Bacterial ribonuclease Y poses a problem of mixed chemistry: a leucine and a phenylalanine lie on a helix among acidic and basic side chains. A binder has to cover this hydrophobic patch while leaving the surrounding charges paired or solvated.

The target sequence is: MKRLTNLENIANSFSGVERSYAISAGREIRIFVHPEKIDDLRAFQLAKEMARKIESELKYPGEIKVNVIRETRAVEYAK

The starting nanobody (VHH) is: QVQLVESGGGLVQAGGSLRLSCAASGSTFSIAVMGWYRQAPGKERELVAAIRLDDGGTYYADSVKGRFTISRDNAKNTVYLQMNSLKPEDTAVYYCAALKDFKEPSYWGQGTQVTVSS

In silico complex, binder last:
């Protein structure tokens, strides 16, 4: 529980992160970036920087997957 | 300032191979990651492959996994894209890009044309 909050706090501290969710009991963090601020090359590097910060600040068994996601959605309704 | 110069593009038959090079010059000591984008006519530019210059970690788009290999020569500030088993769908202008810090603007080369004929 505190680890999940700590993971999300670390992820949300990075510029360009829109939102983050710790899942799988904290064995994965999903990080949604603003696609207009973070392109694909930048997202690749962000994932590494995020992993480094998690490694330096937290203790945990095994590994934590850092998953950086760029997406654009279009939503409409049939009425 | 960083300047990127691509080379190695050209015309090749389907099934063939090409090796692209991107040489970086200028203030290169702080480059963290380099990669290759491509853009085909009427399509958005896509990241094809990337490599981190400190640890050698790589990324590949699903469309090129197993066929393309990115590599580096840090002594020459150069990255390479070995493109094997080329398909007509790989036809595009290929651009080298470099990033010093994920918060700073990227540097871009002028592009090199790759054309794969059937």
């Amino acid at each position: 529980m505190k680890r999940l909050t700590n993971l999300e706090n670390i992820a949300n501290s990075f510029s360009g992160v829109e939102r983050s969710y710790a899942i799988s009991a904290g064995r994965e963090i999903r990080i949604f970036v603003h696609p207009e601020k973070i392109d694909d090359l930048r997202a690749f590097q962000l994932a590494k920087e995020m992993a480094r910060k998690i490694e330096s600040e937290l203790k945990y068994p095994g590994e934590i997957k850092v998953n950086v996601i760029r997406e654009t959605r279009a939503v409409e309704y049939a009425k | 300032q960083v300047q990127l110069v691509e080379s190695g593009g050209g015309l090749v038959q389907a099934g063939g191979s090409l090796r692209l090079s991107c040489a970086a010059s200028g203030s290169t000591f702080s480059i963290a990651v380099m990669g290759w984008y491509r853009q085909a006519p009427g399509k958005e530019r896509e990241l094809v492959a990337a490599i981190r210059l400190d640890d050698g970690g790589t990324y590949y788009a699903d469309s090129v996994k197993g066929r393309f290999t990115i590599s580096r020569d840090n002594a020459k500030n150069t990255v390479y894209l070995q493109m094997n088993s080329l398909k007509p769908e790989d036809t595009a202008v290929y651009y080298c890009a470099a990033l010093k810090d994920f918060k700073e603007p990227s540097y871009w080369g002028q592009g090199t044309q790759v054309t794969v004929s059937s």

Numbering is sequential along each chain and follows no antibody scheme. All structures, and all gains, losses and ties in binding, are computed rather than measured.

In the starting model, binder V33, Y37 and L47 surround target L41, while binder V33, A50, R52 and Y59 meet target F44. In CDR2, D54 and D55 form salt bridges with target R52 and K48, respectively. CDR3 gathers around target R42 through L99, F102, E104 and S106. Each mutant is made from, and compared with, the best design so far, called the baseline.

With L99->Y/E104->N, predicted affinity is far lower. In the baseline, binder L99 rests against target R42, and the backbone of binder E104 hydrogen-bonds to the same arginine. The mutant cannot be placed reliably, so its contacts offer no explanation.

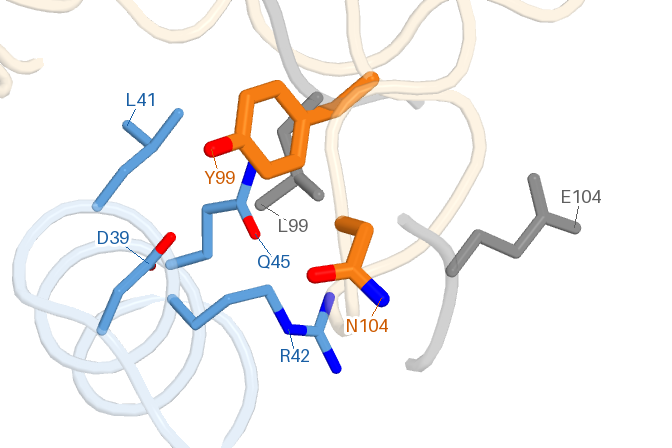
L99->Y/E104->N is shown near target D39, L41 and R42, with old side chains in gray, new ones in orange and target residues in blue. These views use one predicted model apiece and draw its polar contacts as dashes; the description keeps to bonds found in a majority of the models.

R52->I/D55->E/F102->Q/E104->W is expected to hurt binding severely. It replaces binder R52, which lies along target F44, Q45 and K48, and removes the CDR3 ring that touches target F14, R42 and L46. Disturbing both loops may be too much, but no dependable pose emerges to confirm this.

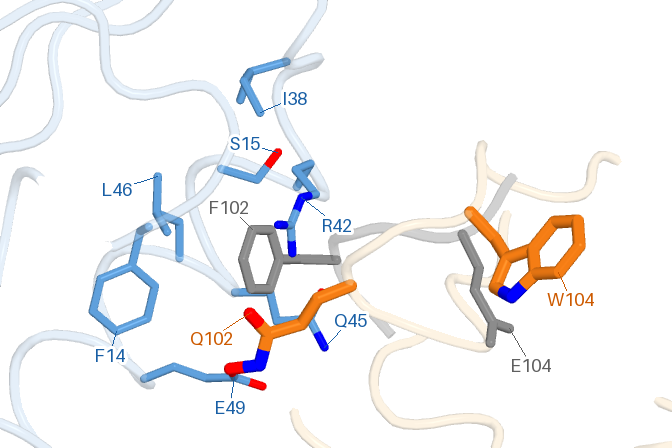
F102->Q/E104->W is shown among target F14, R42, L46 and E49.

D55->E/E104->N also gives much lower predicted affinity. The original residues supply a salt bridge to target K48 and a backbone hydrogen bond to target R42, and the mutant's placement is uncertain. Losing a negative charge near that arginine may matter in this loop, although neither change is isolated.

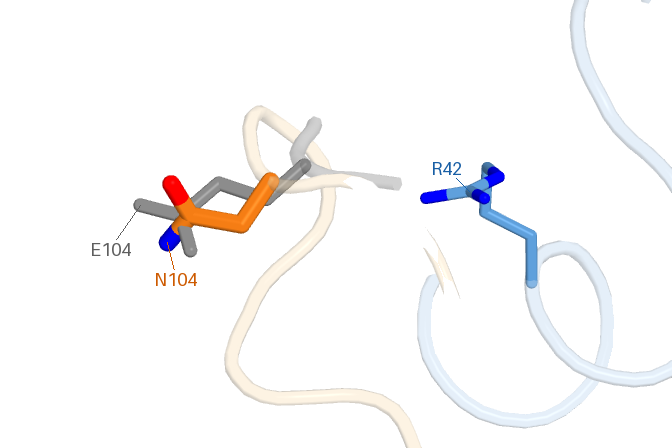
E104->N is shown beside target R42, with the mutant laid onto the baseline pose.

For L99->Y/K103->S, predicted affinity falls sharply. Binder L99 contacts target R42, whereas binder K103 only grazes it, and the mutant has no reliable pose. The tyrosine may fit poorly in CDR3 as it stands, and the starting design remains the baseline.

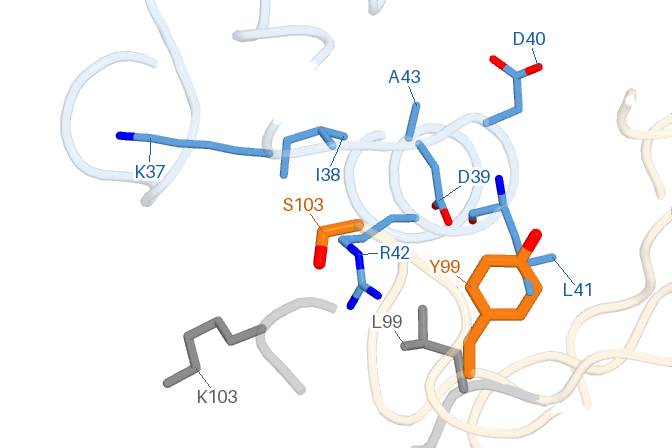
L99->Y/K103->S is overlaid on the baseline pose near target D39, L41 and R42.

D101->E/F102->Y/E104->N/P105->T raises predicted affinity, and all four changes enter the baseline. Binder Y102 keeps the contact with target F14 but trades target R42 and L46 for packing and a backbone hydrogen bond with target E49. Binder N104 hydrogen-bonds to target S15 and R42 and touches target I38. The backbone of binder K103 now bonds to target R42, while binder S106 lets go of it. Binder E101 and T105 make little or no contact. Since E104->N also occurs in two unfavorable mutants, its value probably depends on the surrounding loop.

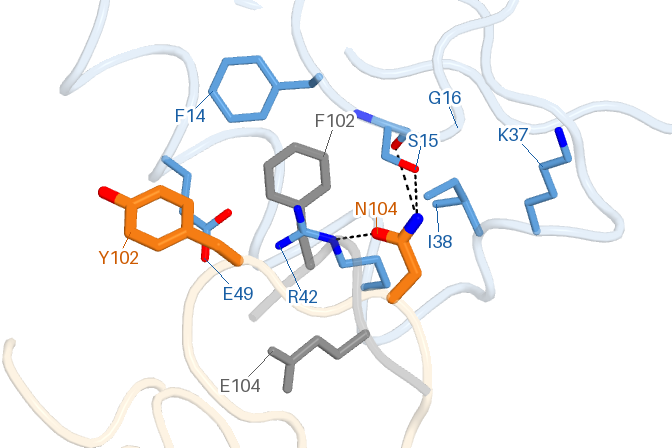
F102->Y/E104->N is shown near target F14, S15, R42 and E49, with the old binder laid onto the new pose.

V33->W/A50->V/D54->Y/L99->F has far lower predicted affinity than this new baseline. It enlarges three side chains that already meet target L41 or F44 and removes an acid paired with target R52. Crowding and the lost charge are plausible causes, though no trustworthy pose is available.

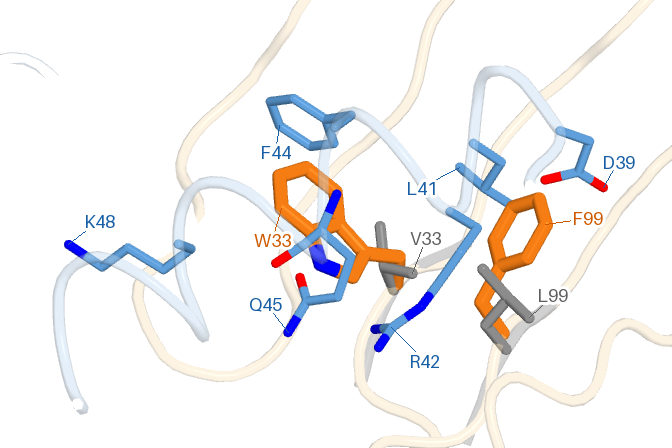
V33->W/L99->F is superimposed on the baseline pose beside target L41, R42, F44 and Q45.

Y59->R/L99->F leaves predicted affinity about the same and is not kept. Binder R59 lies against target F44 as the tyrosine does, and binder F99 adds target D39 to the leucine's contacts with target L41 and R42. Losses elsewhere, including a hydrogen bond from binder S106 to target D39, may offset the extra packing.

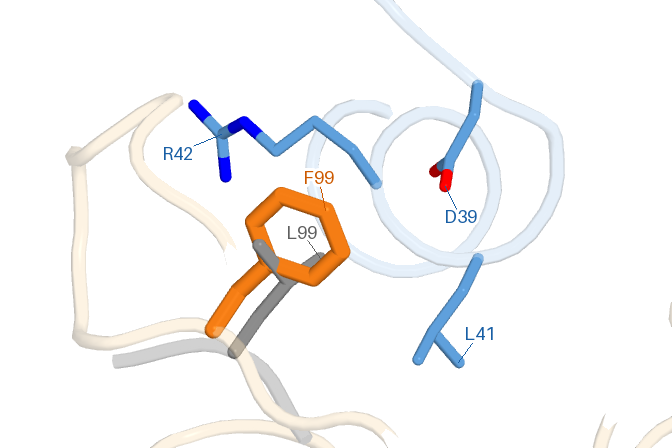
L99->F is shown with target D39, L41 and R42.

F29->S/L99->Y is expected to help, and both changes are carried forward. Binder position 29 has no stable target contact before or after, which points to Y99 as the likelier cause. Its ring covers target D39, L41 and R42, and it adds a hydrogen bond to D39 that a phenylalanine side chain cannot make. Binder R52 also gains a bond to the backbone of target F44 and loses a close like-charge approach to target K48. The earlier losses with L99->Y suggest that the tyrosine needs the remodelled CDR3.

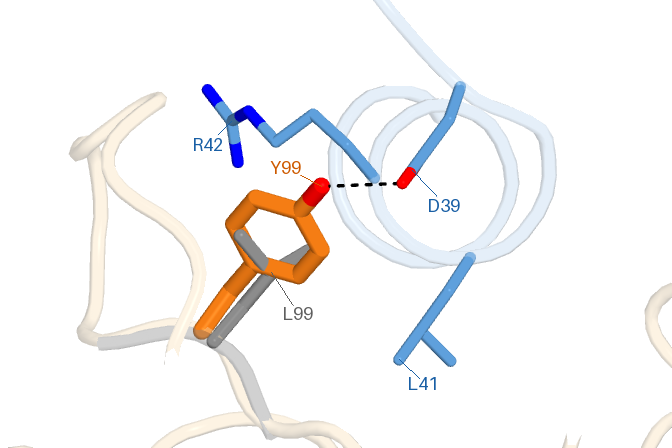
L99->Y is shown with target D39, L41 and R42.

After D55->E/K103->S, predicted affinity is essentially unchanged, and the baseline stays. Binder E55 touches target K48 but no longer forms the salt bridge. Binder S103 keeps the hydrogen bond to target R42, as is reasonable for a bond made by the backbone.

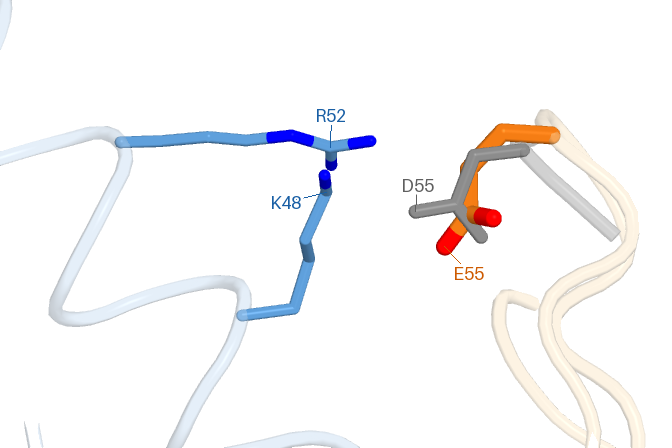
D55->E is shown next to target K48 and R52.

R52->Y/D54->E/Y99->L/N104->P lowers predicted affinity greatly. Binder E54 preserves the salt bridge to target R52, and binder Y52 hydrogen-bonds to that arginine instead of the backbone of target F44. Binder L99 cannot bond to target D39, and P104, which has no hydrogen-bond donor, gives up the bonds to target S15 and R42. Together, these polar losses probably outweigh the new contact.

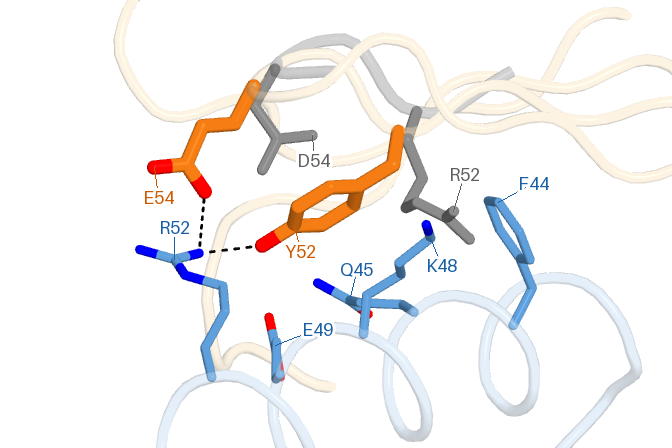
R52->Y/D54->E is shown along target F44, Q45, K48 and R52.

A32->S/G35->V is expected to hurt badly. Binder A32 touches target Q45, and binder G35 sits at the edge of contact with target L41. There may be no room for a branched side chain in place of the glycine, but without a credible pose this remains conjecture.

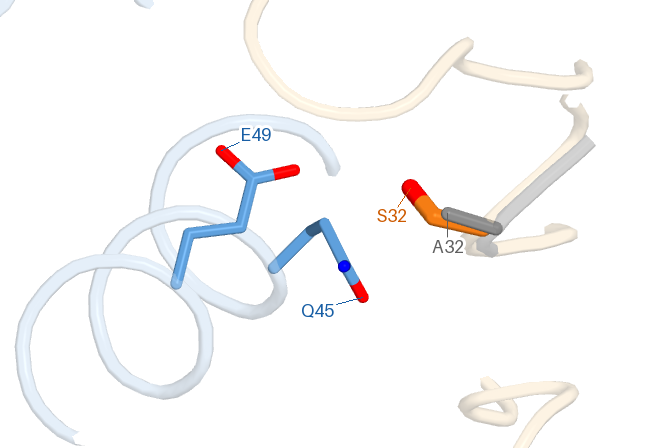
A32->S is shown near target Q45 and E49, with the mutant placed on the baseline pose.

D55->E/T58->F makes no appreciable difference to predicted affinity and is not adopted. The longer binder E55 forms salt bridges with both target K48 and R52, where aspartate pairs only with the lysine. Binder position 58 stays marginal to target F44. An exposed salt bridge often adds little because water competes for both partners, which may apply here.

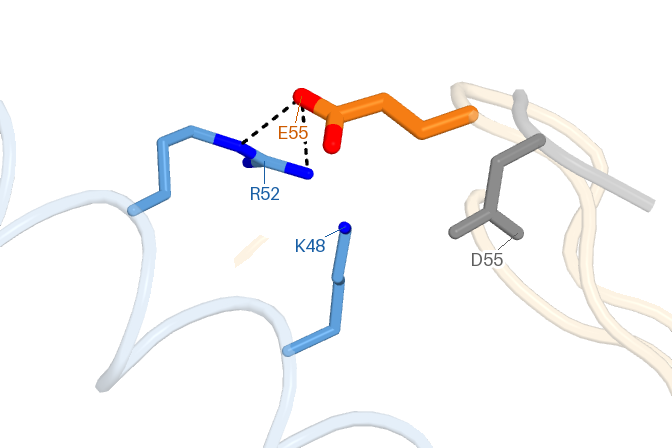
D55->E is drawn with target K48 and R52.

Predicted affinity is far lower for V33->I/R52->I/Y99->Q/Y102->F. Binder positions 33, 50 and 52 all lose contact with target F44, although binder L47 gains it. Binder Q99 still hydrogen-bonds to target D39 but no longer covers target L41, while binder F102 retains the tyrosine's contacts. Poorer packing over the hydrophobic patch is a likely explanation.

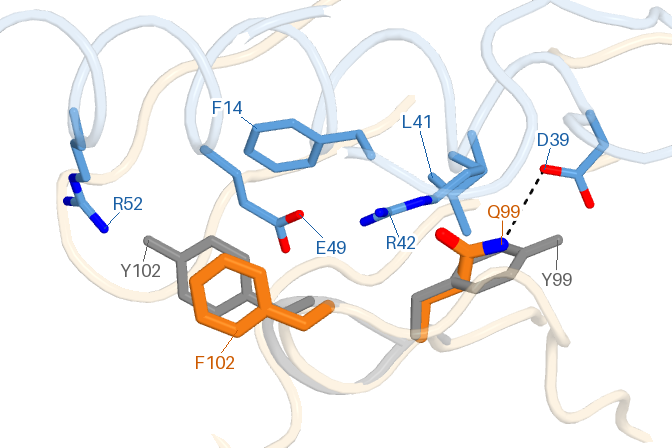
Y99->Q/Y102->F is shown among target F14, D39, L41, R42 and E49.

R52->Q/Y59->F is predicted to be roughly neutral, so the baseline holds. Binder Q52 still lies against target F44 and K48, though the backbone hydrogen bond and the contact with target Q45 disappear. Binder F59 stays on target F44, and binder D54 gains a salt bridge to target K48. Neither the arginine's charge nor the tyrosine's hydroxyl appears essential.

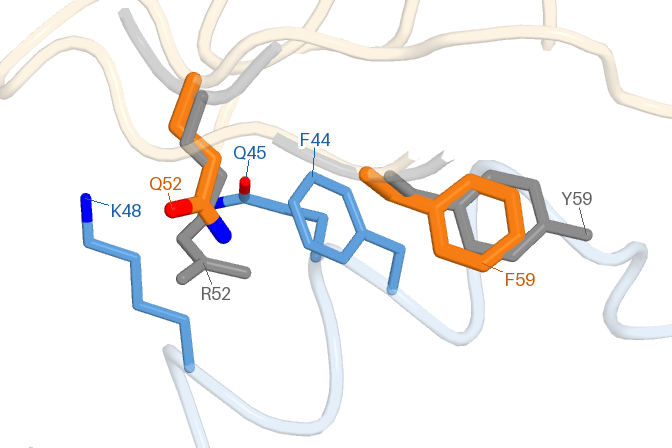
R52->Q/Y59->F is shown beside target F44, Q45 and K48.

A32->P/T58->S/A98->L/Y99->L brings a large drop in predicted affinity. It removes the tyrosine that bonds to target D39, puts proline at a contact with target Q45 and adds bulk near target L41. The pose is too uncertain to separate these effects.

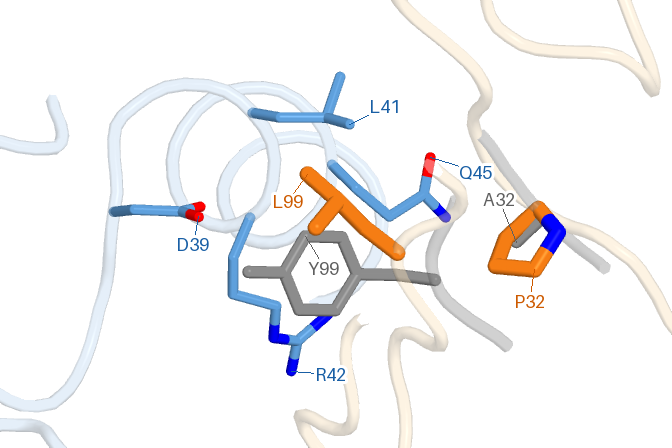
A32->P/Y99->L is overlaid on the baseline pose near target D39, L41, R42 and Q45.

R52->F/Y99->L is expected to hurt substantially. Binder F52 touches target F44 and K48 without the backbone hydrogen bond, and binder V33 and A50 lose their hold on target F44. Binder L99 reaches target L41, R42 and Q45 but not D39. Either change could be responsible, since each replaces a hydrogen-bonding side chain with a nonpolar one.

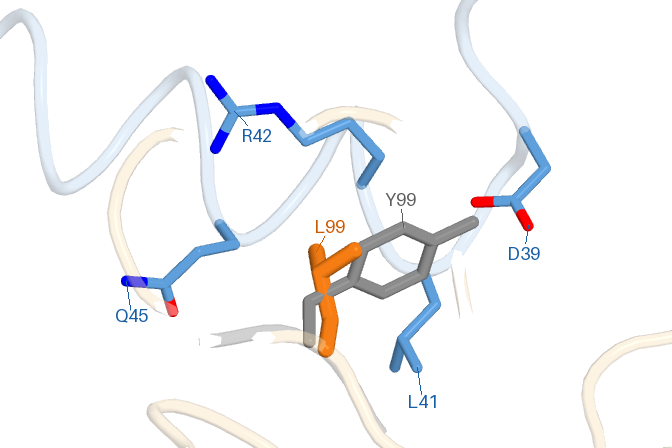
Y99->L is shown with target D39, L41, R42 and Q45.

With R52->H/K103->S, predicted affinity stays about level, and neither change is kept. Binder H52 preserves the arginine's bond to the backbone of target F44 and its packing against target F44 and K48, and it hydrogen-bonds to target Q45. Binder S103 again holds target R42 through its backbone.

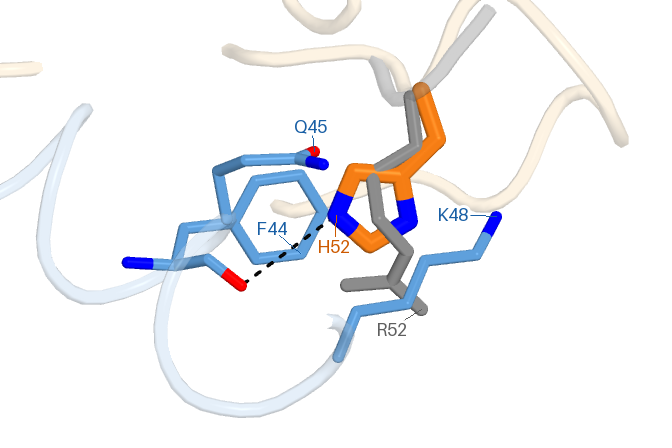
R52->H is shown beside target F44, Q45 and K48.

The best design overall carries F29->S/L99->Y/D101->E/F102->Y/E104->N/P105->T. Its predicted affinity is far higher than that of the start, and its interface is modelled with moderate confidence.

Its sequence is: QVQLVESGGGLVQAGGSLRLSCAASGSTSSIAVMGWYRQAPGKERELVAAIRLDDGGTYYADSVKGRFTISRDNAKNTVYLQMNSLKPEDTAVYYCAAYKEYKNTSYWGQGTQVTVSS

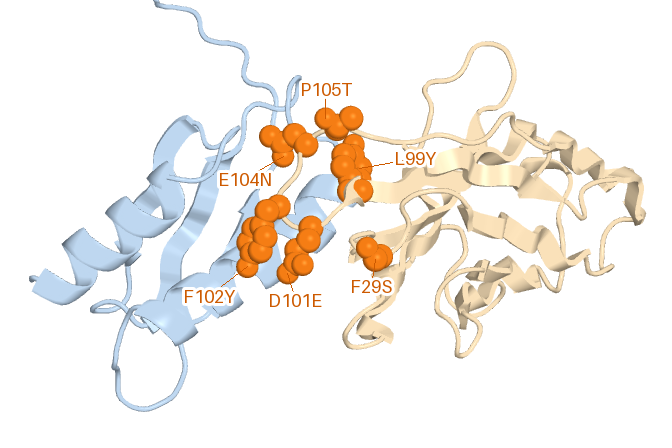
The whole final complex is shown with the target in pale blue, the binder in pale orange and the side chains that differ from the start as orange spheres.

The predictions favor a binder that covers target L41 and F44 closely and forms hydrogen bonds around them. Binder V33, Y37, L47, A50 and Y59 provide the cover, with phenylalanine or arginine tolerated at 59. In CDR3, the favored set is a tyrosine at 99 that both packs and bonds to target D39, an aromatic ring at 102 against target F14, and an asparagine at 104 for target S15 and R42. These are best taken together with binder E101, which pairs with target R52 in the final model, and T105, because mutants that put Y99 or N104 into a largely original loop fare poorly.

Binder position 52 appears to need a polar side chain that can also pack, such as arginine, glutamine or histidine. Acids at binder 54 and 55 complement target R52 and K48, though extra salt bridges bring no clear predicted gain, and binder 103 accepts lysine or serine because it acts through its backbone. Judging from combined changes, the predictions disfavor isoleucine, phenylalanine or tyrosine at binder 52, loss of Y99 from the remodelled loop, proline at 104, and added bulk at the small binder positions 32, 33, 35, 50 and 98.